The surface this binder covers belongs to a glycerophosphoryl diester phosphodiesterase from Bacillales. It is built mostly from loops, with contributions from strands and a helix, and it mixes charged side chains and histidines with aromatic patches.

Target sequence: MTIIVAHRGCSGAAPENTMAAFELALQEPAITYIELDVHLTADGVPVVIHDHTLNRTTTGTGPVGAMTFEALQQLDAGSWYSPDFAGERVPSLEEVLQLCKGKKRLAVELKTMGEYGKGVEEKVISLIQQYGMQDEIVLSSFDHDSMKLAHEIDPSITTGLIVFGKPTLLVEQLAHTGATSVSLHHAFLTPELLEQMNEAGIDIGVWTVDEPEMLQRIVSRYPDLRITTNYPDRLLQVIGAEPAATR

The starting design is a 94-residue minibinder: MSLSPEEKQEGAALLEELKAEFAIFLSESQKAALQELIDRLRAGEEVSPMEQAFVRQLMEYRKAGMPPAEIFDNLEYLAEVVKREREREERRRR

In silico complex, binder last:
Amino acid sequence: MTIIVAHRGCSGAAPENTMAAFELALQEPAITYIELDVHLTADGVPVVIHDHTLNRTTTGTGPVGAMTFEALQQLDAGSWYSPDFAGERVPSLEEVLQLCKGKKRLAVELKTMGEYGKGVEEKVISLIQQYGMQDEIVLSSFDHDSMKLAHEIDPSITTGLIVFGKPTLLVEQLAHTGATSVSLHHAFLTPELLEQMNEAGIDIGVWTVDEPEMLQRIVSRYPDLRITTNYPDRLLQVIGAEPAATR
Amino acid sequence: MSLSPEEKQEGAALLEELKAEFAIFLSESQKAALQELIDRLRAGEEVSPMEQAFVRQLMEYRKAGMPPAEIFDNLEYLAEVVKREREREERRRR
Repeated sequence: MTIIVAHRGCSGAAPENTMAAFELALQEPAITYIELDVHLTADGVPVVIHDHTLNRTTTGTGPVGAMTFEALQQLDAGSWYSPDFAGERVPSLEEVLQLCKGKKRLAVELKTMGEYGKGVEEKVISLIQQYGMQDEIVLSSFDHDSMKLAHEIDPSITTGLIVFGKPTLLVEQLAHTGATSVSLHHAFLTPELLEQMNEAGIDIGVWTVDEPEMLQRIVSRYPDLRITTNYPDRLLQVIGAEPAATR
Repeated sequence: MSLSPEEKQEGAALLEELKAEFAIFLSESQKAALQELIDRLRAGEEVSPMEQAFVRQLMEYRKAGMPPAEIFDNLEYLAEVVKREREREERRRR
């Protein structure tokens, strides 16, 4: 069965990475994961926003890391999407954990990149432990050293490697970091890679697939794949259109 | 805030560059949507709030040297935004 990941929440229907987008995802039982992105504020609060700057998705400007959480709370994170969402805010990760605990699993991307975002691993893991959500959350990053560190801090939390490319020795890289999940750009997935991951017991998925025709091709070819999409409604339509029996 | 004339020209030039750079990963539908936005920007036409937010973000990301994966993911999403805004406009005209 296809595993549906709501990219930044139901971001095709509400502003990405807001409580509104997450609440829409909670209303759909077929969505398995809510995916979201985390940065640190100047005062060390994990906050939910994709860009390292405020400019695209809020009324603010400049680096997220230069703002306190209190200052971020003054910004509108919804009106860029539509006036109907004016008043949405940049959430703290803690607020999203409180909303989702016991209701839906989370795929939490740490926006670590080399020296950027240092310390976010400990802050995020401390919150996960505080809420007892170790079994409800997968941590992931493009920075695979960040995921190795996260695994060292708390090996009970599933970690994942995000990849744009087709690396060799992927099973060995996963073993080295302790990660048991991989999220690959859909262009690089092959049946052989999928079989290799399945045989190694590695959870594999693809991002970001939004076009209905591409969703159809991927679901038909890889019927049990984890798919990250901005449009869970389109993916649901594709899954519902699959023949009940292939004859 | 509306894109300035300078931002429209810079944005159009960037989108042409990115469309070419990532061409093998883009569908024909996605390329057509991006080209339609490029043409509107070069003509100095207004674009939707979502379209201008993504255009500014991509310009900022390119200046900052952000990784290709971050740039491409948002380029793909912008193509979908363009298609949805066109559908909305067509329904309103009826």

All structures and outcomes here are computed predictions, untested by experiment.

At the start, the binder's third helix lies along the target's loop residues Asp51, His52, Arg56 and Trp80. Its fourth helix runs from target Phe164, past Lys111 and Arg8, toward Glu211 and Tyr231, while its first helix sets Phe25 against target Ala187 and Phe188. Each round makes one or more swaps in the parent, the best design so far.

## Round 1: A53S, D73F and Y77E

Against the target, the variant with A53S, D73F and Y77E is predicted to perform far worse than the parent. In the parent, binder Ala53 rests on target Arg56 and Trp80, binder Asp73 forms a salt bridge with target Arg8, and binder Tyr77 hydrogen-bonds to the backbone of target Ser11. The variant cannot be placed reliably, so its contacts are unknown. Phenylalanine cannot keep a salt bridge, but that cost is inseparable here from the other swaps. The parent stays.

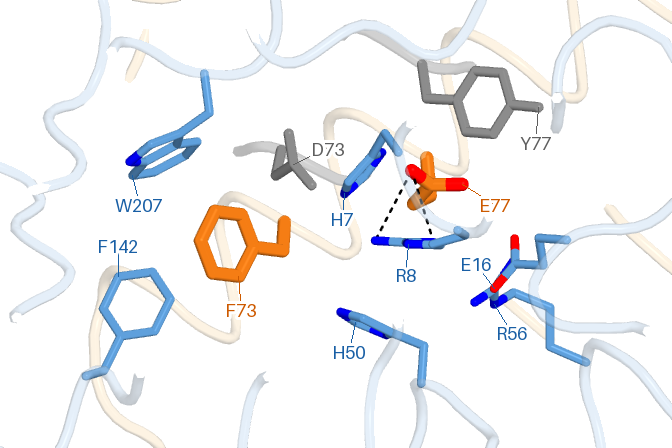
Y77E and D73F are shown with old side chains in gray, new ones in orange, and target residues, including Arg8, Arg56 and Trp207, in blue. Dashes in these pictures mark polar contacts in a single prediction; the text counts only contacts that most of the models share.

## Round 2: M50A, N74F and Y77D

Think of M50A, N74F and Y77D together as a predicted downgrade to binding. The parent's Met50 lies against target Trp80 and Tyr81, while its Asn74 only grazes target Arg8, His50 and Arg56. No dependable pose emerges for the variant. A new ring at position 74 apparently cannot make up for shorter side chains at 50 and 77, and may carry its own cost. The swaps are dropped.

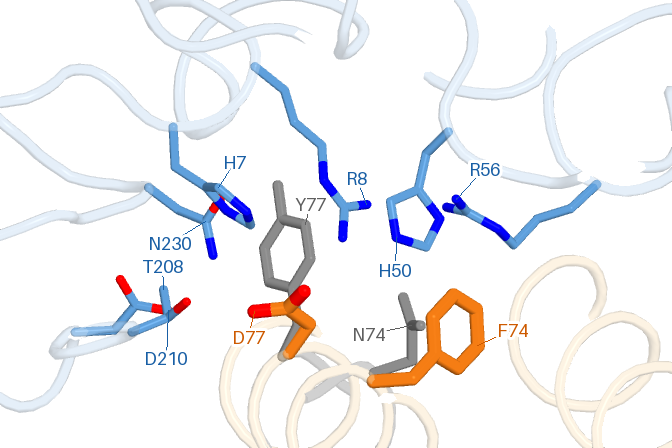
Y77D and N74F are shown with the variant laid onto the parent's pose, near target Arg8, His50, Arg56 and Asn230.

## Round 3: Q57M, Y61M and F72L

For Q57M, Y61M and F72L, the predicted call is reduced binding. The parent's Gln57 and Tyr61, on the third helix, both hydrogen-bond to target Asp51, and its Phe72 touches target Phe164 and His185. Methionine cannot donate those hydrogen bonds, which may leave the carboxylate short of partners, although the variant's placement is too uncertain to show this. The parent is kept.

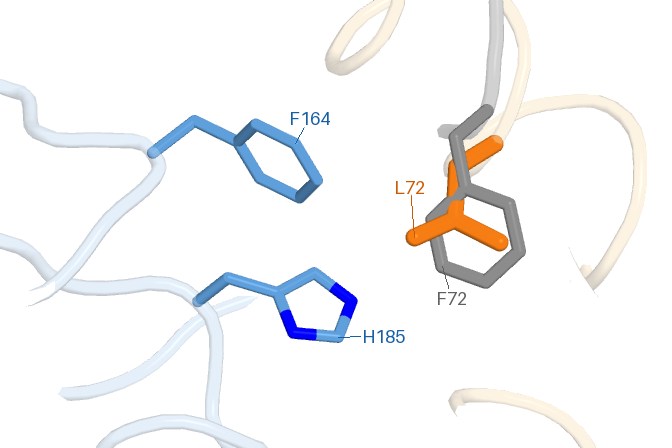
F72L is shown beside target Phe164 and His185.

## Round 4: Y77E

With Y77E alone, the variant is predicted to perform far worse than the parent. Besides bonding to target Ser11, binder Tyr77 leans on target Asn230 and Tyr231; with glutamate, no convincing complex is found. Trading a broad aromatic surface for a charge that prefers water is a plausible cause. This swap could by itself account for round 1, and it is discarded.

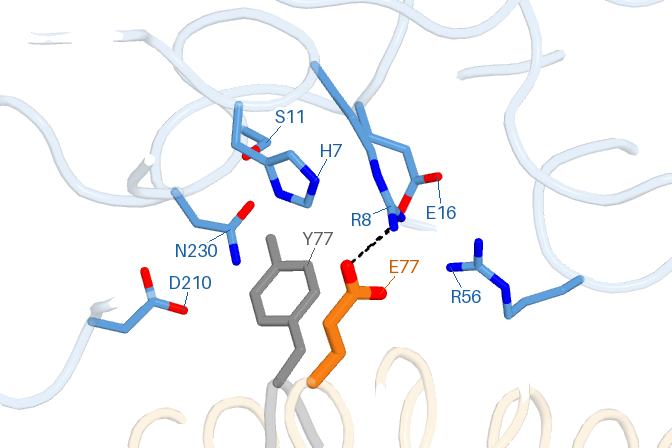
Y77E is shown among target residues including Arg8, Ser11, Glu16, Asp210 and Asn230.

## Round 5: M50A

Think of M50A alone as a downgrade to modelled binding. Binder Met50 reaches from the third helix to the rings of target Trp80 and Tyr81, whereas the alanine variant has no settled position on the target. A methyl group is probably too short to engage that loop. The starting design remains the parent.

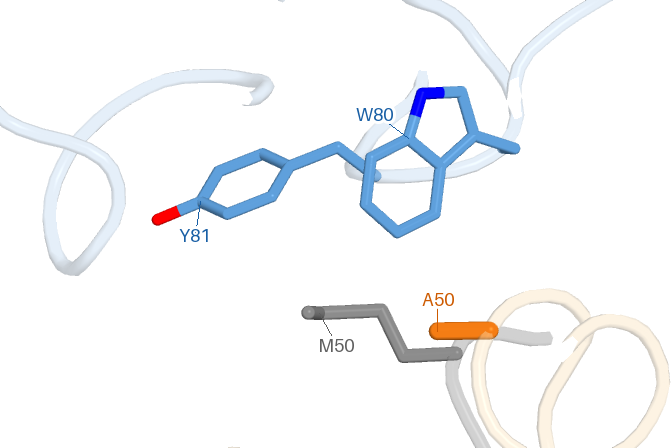
M50A is shown next to target Trp80 and Tyr81.

## Round 6: F72L

For F72L alone, the prediction is enhanced binding. Binder Leu72, on the fourth helix, meets target Phe164 and His185 just as phenylalanine does, so the contacts do not explain the gain. A smaller hydrophobic side chain may simply fit more easily. The result suggests that the loss in round 3 involves one or both methionine swaps. F72L is carried forward.

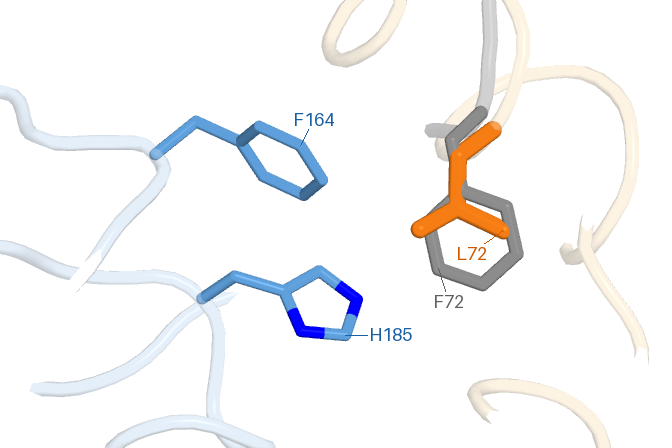
F72L is shown with target Phe164 and His185.

## Round 7: F25V, L72S and E80K

Against the target, the variant with F25V, L72S and E80K is expected to fare far worse than the parent. The parent's Phe25 covers target Phe164, Ala187 and Phe188, with its Leu72 sharing Phe164, and its Glu80 forms a salt bridge with target Arg234. The variant yields no trustworthy pose. Shrinking the hydrophobic pair and reversing the charge could each contribute, and none of the swaps is kept.

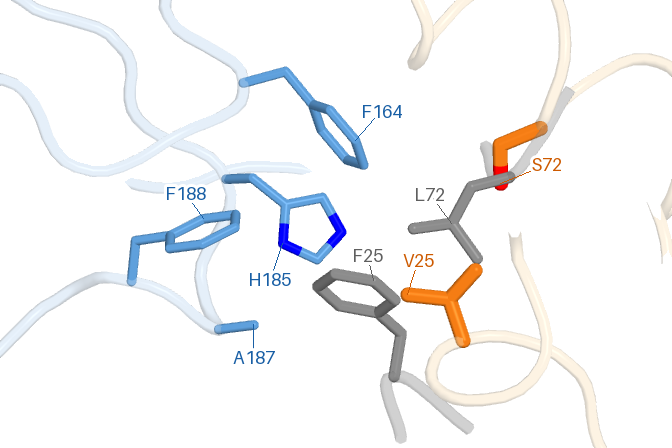
F25V and L72S are shown by target Phe164, His185, Ala187 and Phe188.

## Round 8: F25S, P49T and Y77L

Taken together, F25S, P49T and Y77L amount to a large predicted downgrade. Binder Pro49 only brushes target Trp80 in the parent, whereas binder Phe25 and Tyr77 make firmer contacts, including target Phe188 and Asn230 respectively. How the variant would sit is unresolved. Losing the rings seems the likelier cause, though removing proline could also alter the third helix. The parent stands.

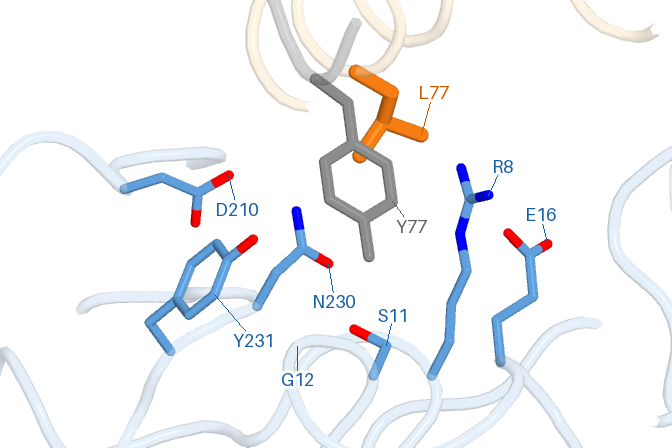
Y77L is shown near target Arg8, Ser11, Asn230 and Tyr231.

## Round 9: E17Q, M50Q, F54M and Y77F

For E17Q, M50Q, F54M and Y77F, the predicted call is greatly enhanced binding. Binder Gln50 replaces methionine's packing with a hydrogen bond to the backbone of target Trp80. Binder Met54 settles against target Arg56, which the parent's phenylalanine only skims. Binder Phe77, lacking the hydroxyl, leaves target Ser11 and Asn230 for Arg56 and Trp80. Binder position 17 has no lasting contact before or after.

Elsewhere, binder Tyr61 and Pro68 gain packing against target His52 and Phe164 respectively. The gain comes despite lost contacts from binder Gln30, Tyr61 and Glu70 to target Glu211, Asp51 and His50, in that order, and despite binder Asp73 nearing the like charge of target Asp51. Closer engagement around target Arg56 and Trp80 may explain it, but no single swap can take the credit. All four enter the parent.

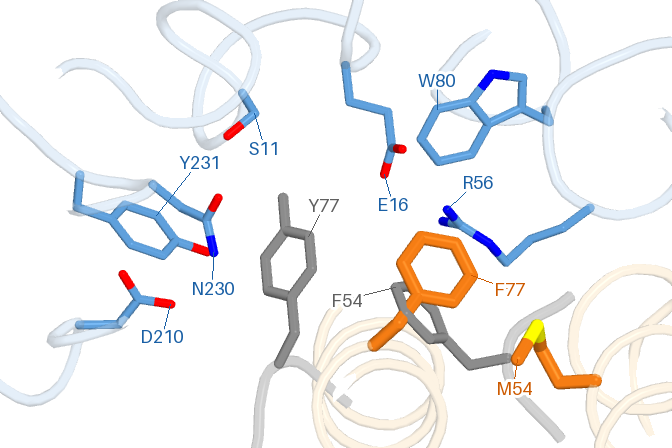
Y77F and F54M are shown with target residues including Ser11, Arg56, Trp80 and Asn230.

## Round 10: K19L, I24P and M59F

The variant with K19L, I24P and M59F is predicted to perform better than the parent. None of these positions, on the first and third helices, holds a steady contact with the target before or after. The only new contact is binder Asp73 resting against target His50. The swaps may act through the binder's own shape, but the contacts leave the cause open. All three are carried forward.

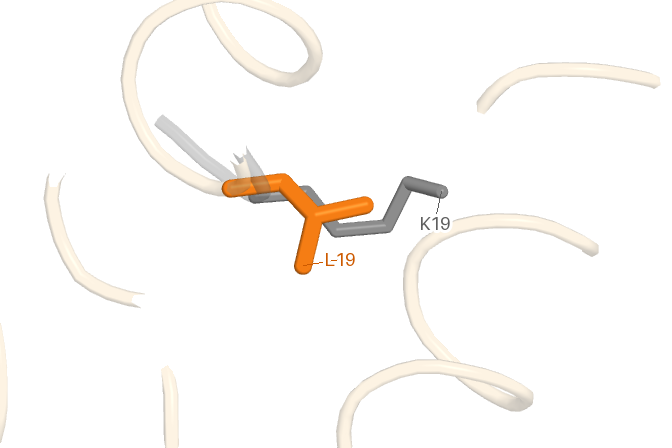
K19L is shown, with no target residue close enough to be drawn.

## Round 11: F25L, M66W and E80P

Think of F25L, M66W and E80P as a steep downgrade to predicted binding. The parent's Phe25 spans target Phe164, His185, Ala187 and Phe188, its loop residue Met66 nestles against target His52 and Met113, and its Glu80 hydrogen-bonds to target Tyr231. No reliable arrangement is found for the variant. Leucine may cover too little, tryptophan may crowd its site, and proline may distort the fourth helix. The parent is retained.

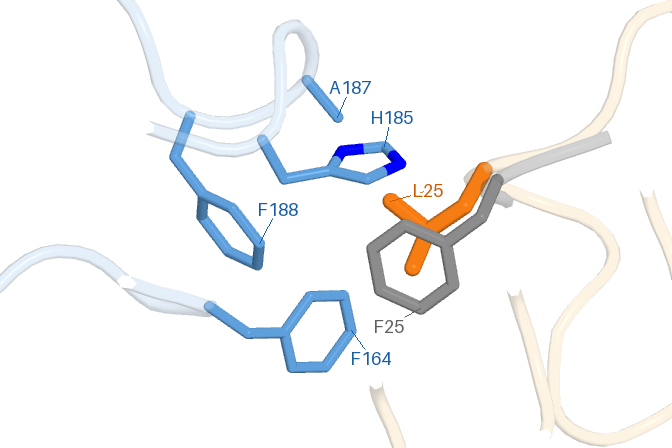
F25L is shown beside target Phe164, His185, Ala187 and Phe188.

## Round 12: E51Q, M54T and D73E

For E51Q, M54T and D73E, the computed verdict is reduced binding. Binder Glu73 keeps the salt bridge to target Arg8 and now hydrogen-bonds to target His50, but binder Thr54 scarcely reaches target Arg56, where methionine packs. Binder position 51 remains without a steady partner. New contacts, including a hydrogen bond from binder Arg88 to the backbone of target Tyr81, do not rescue the variant. Lost packing at 54 is a reasonable suspect, though the longer acid at 73 is not cleared. The swaps are set aside.

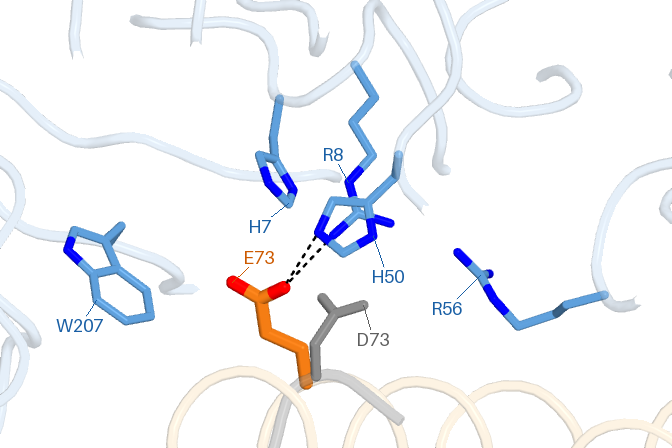
D73E is shown among target His7, Arg8, His50, Arg56 and Trp207.

## Round 13: A69P, E70R and R88Q

Against the target, the variant with A69P, E70R and R88Q is predicted to do far worse than the parent. Binder Pro69 keeps alanine's contacts with target Phe142 and Phe164, and binder Gln88 gives up only a glancing touch on target Tyr81. At binder position 70, arginine trades the salt bridge with target Lys111 for a hydrogen bond to target His52. Reversing the charge near a lysine is the most evident liability, though it is not isolated here. The parent is unchanged.

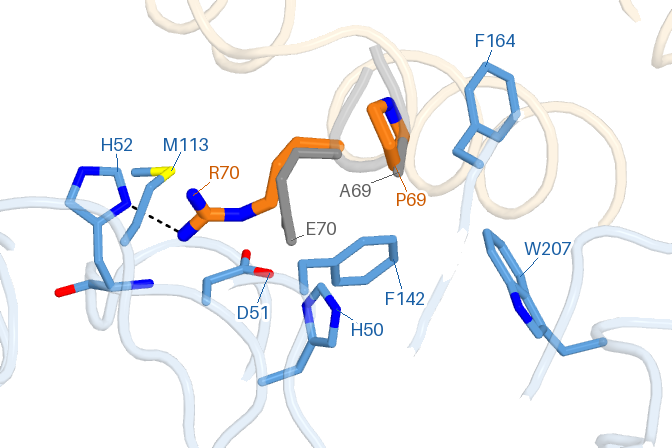
A69P and E70R are shown near target His50, His52, Phe142 and Phe164.

## Round 14: E70S

Think of E70S as a large downgrade to expected binding. Binder Glu70 pairs with target Lys111, whereas the short, neutral serine finds no lasting partner. This lone swap suggests that the salt bridge matters greatly, a reading that also fits E70R. Glutamate stays.

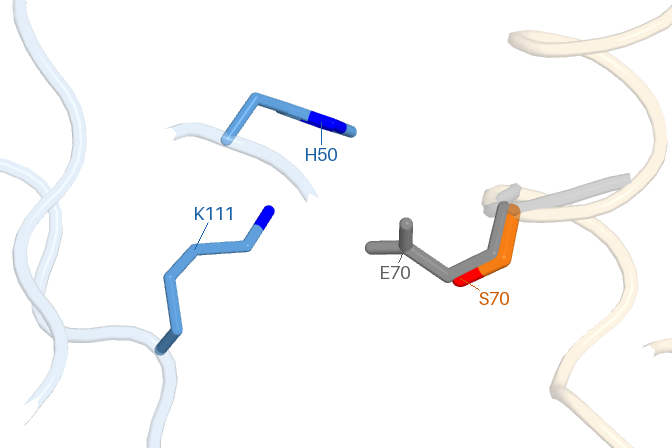
E70S is shown beside target His50 and Lys111.

## What the target favors

The best design overall comes from round 10. It carries E17Q, K19L, I24P, M50Q, F54M, M59F, F72L and Y77F, and is predicted to do far better than the start, with a confidently modelled interface.

Final sequence: MSLSPEEKQEGAALLEQLLAEFAPFLSESQKAALQELIDRLRAGEEVSPQEQAMVRQLFEYRKAGMPPAEILDNLEFLAEVVKREREREERRRR

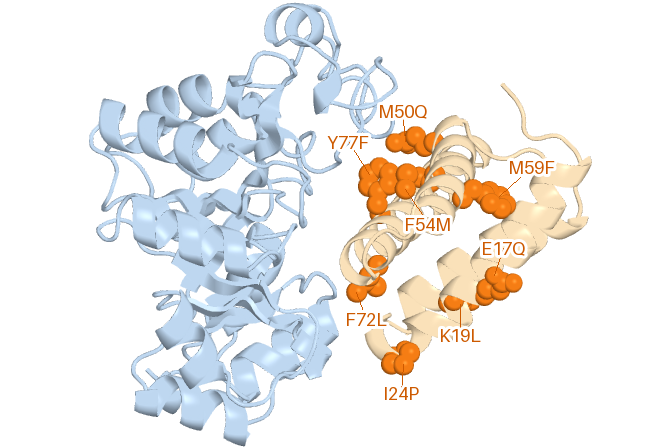
The whole final complex is shown with the target in pale blue, the binder in pale orange, and side chains that differ from the start as orange spheres.

The predictions favor a fourth helix that offers acids to the target's basic residues: most clearly Glu70 for target Lys111, and probably Asp73 for target Arg8. They also favor hydrophobic cover around target Phe164, with leucine preferred to phenylalanine at binder position 72 and, on the evidence of combined swaps only, a ring at 25.

Around target Arg56 and Trp80, the favored binder combination is Gln50 for a backbone hydrogen bond, with flexible Met54 and aromatic Phe77 for packing. Binder Gln57 and Tyr61 appear worth keeping opposite target Asp51 and His52. The clearest things to avoid are losing the acid at binder position 70, placing one at 77, and trimming 50 to alanine. Proline at 69 or 80, threonine at 54 and tryptophan at 66 are also suspect, though each is seen only alongside other swaps.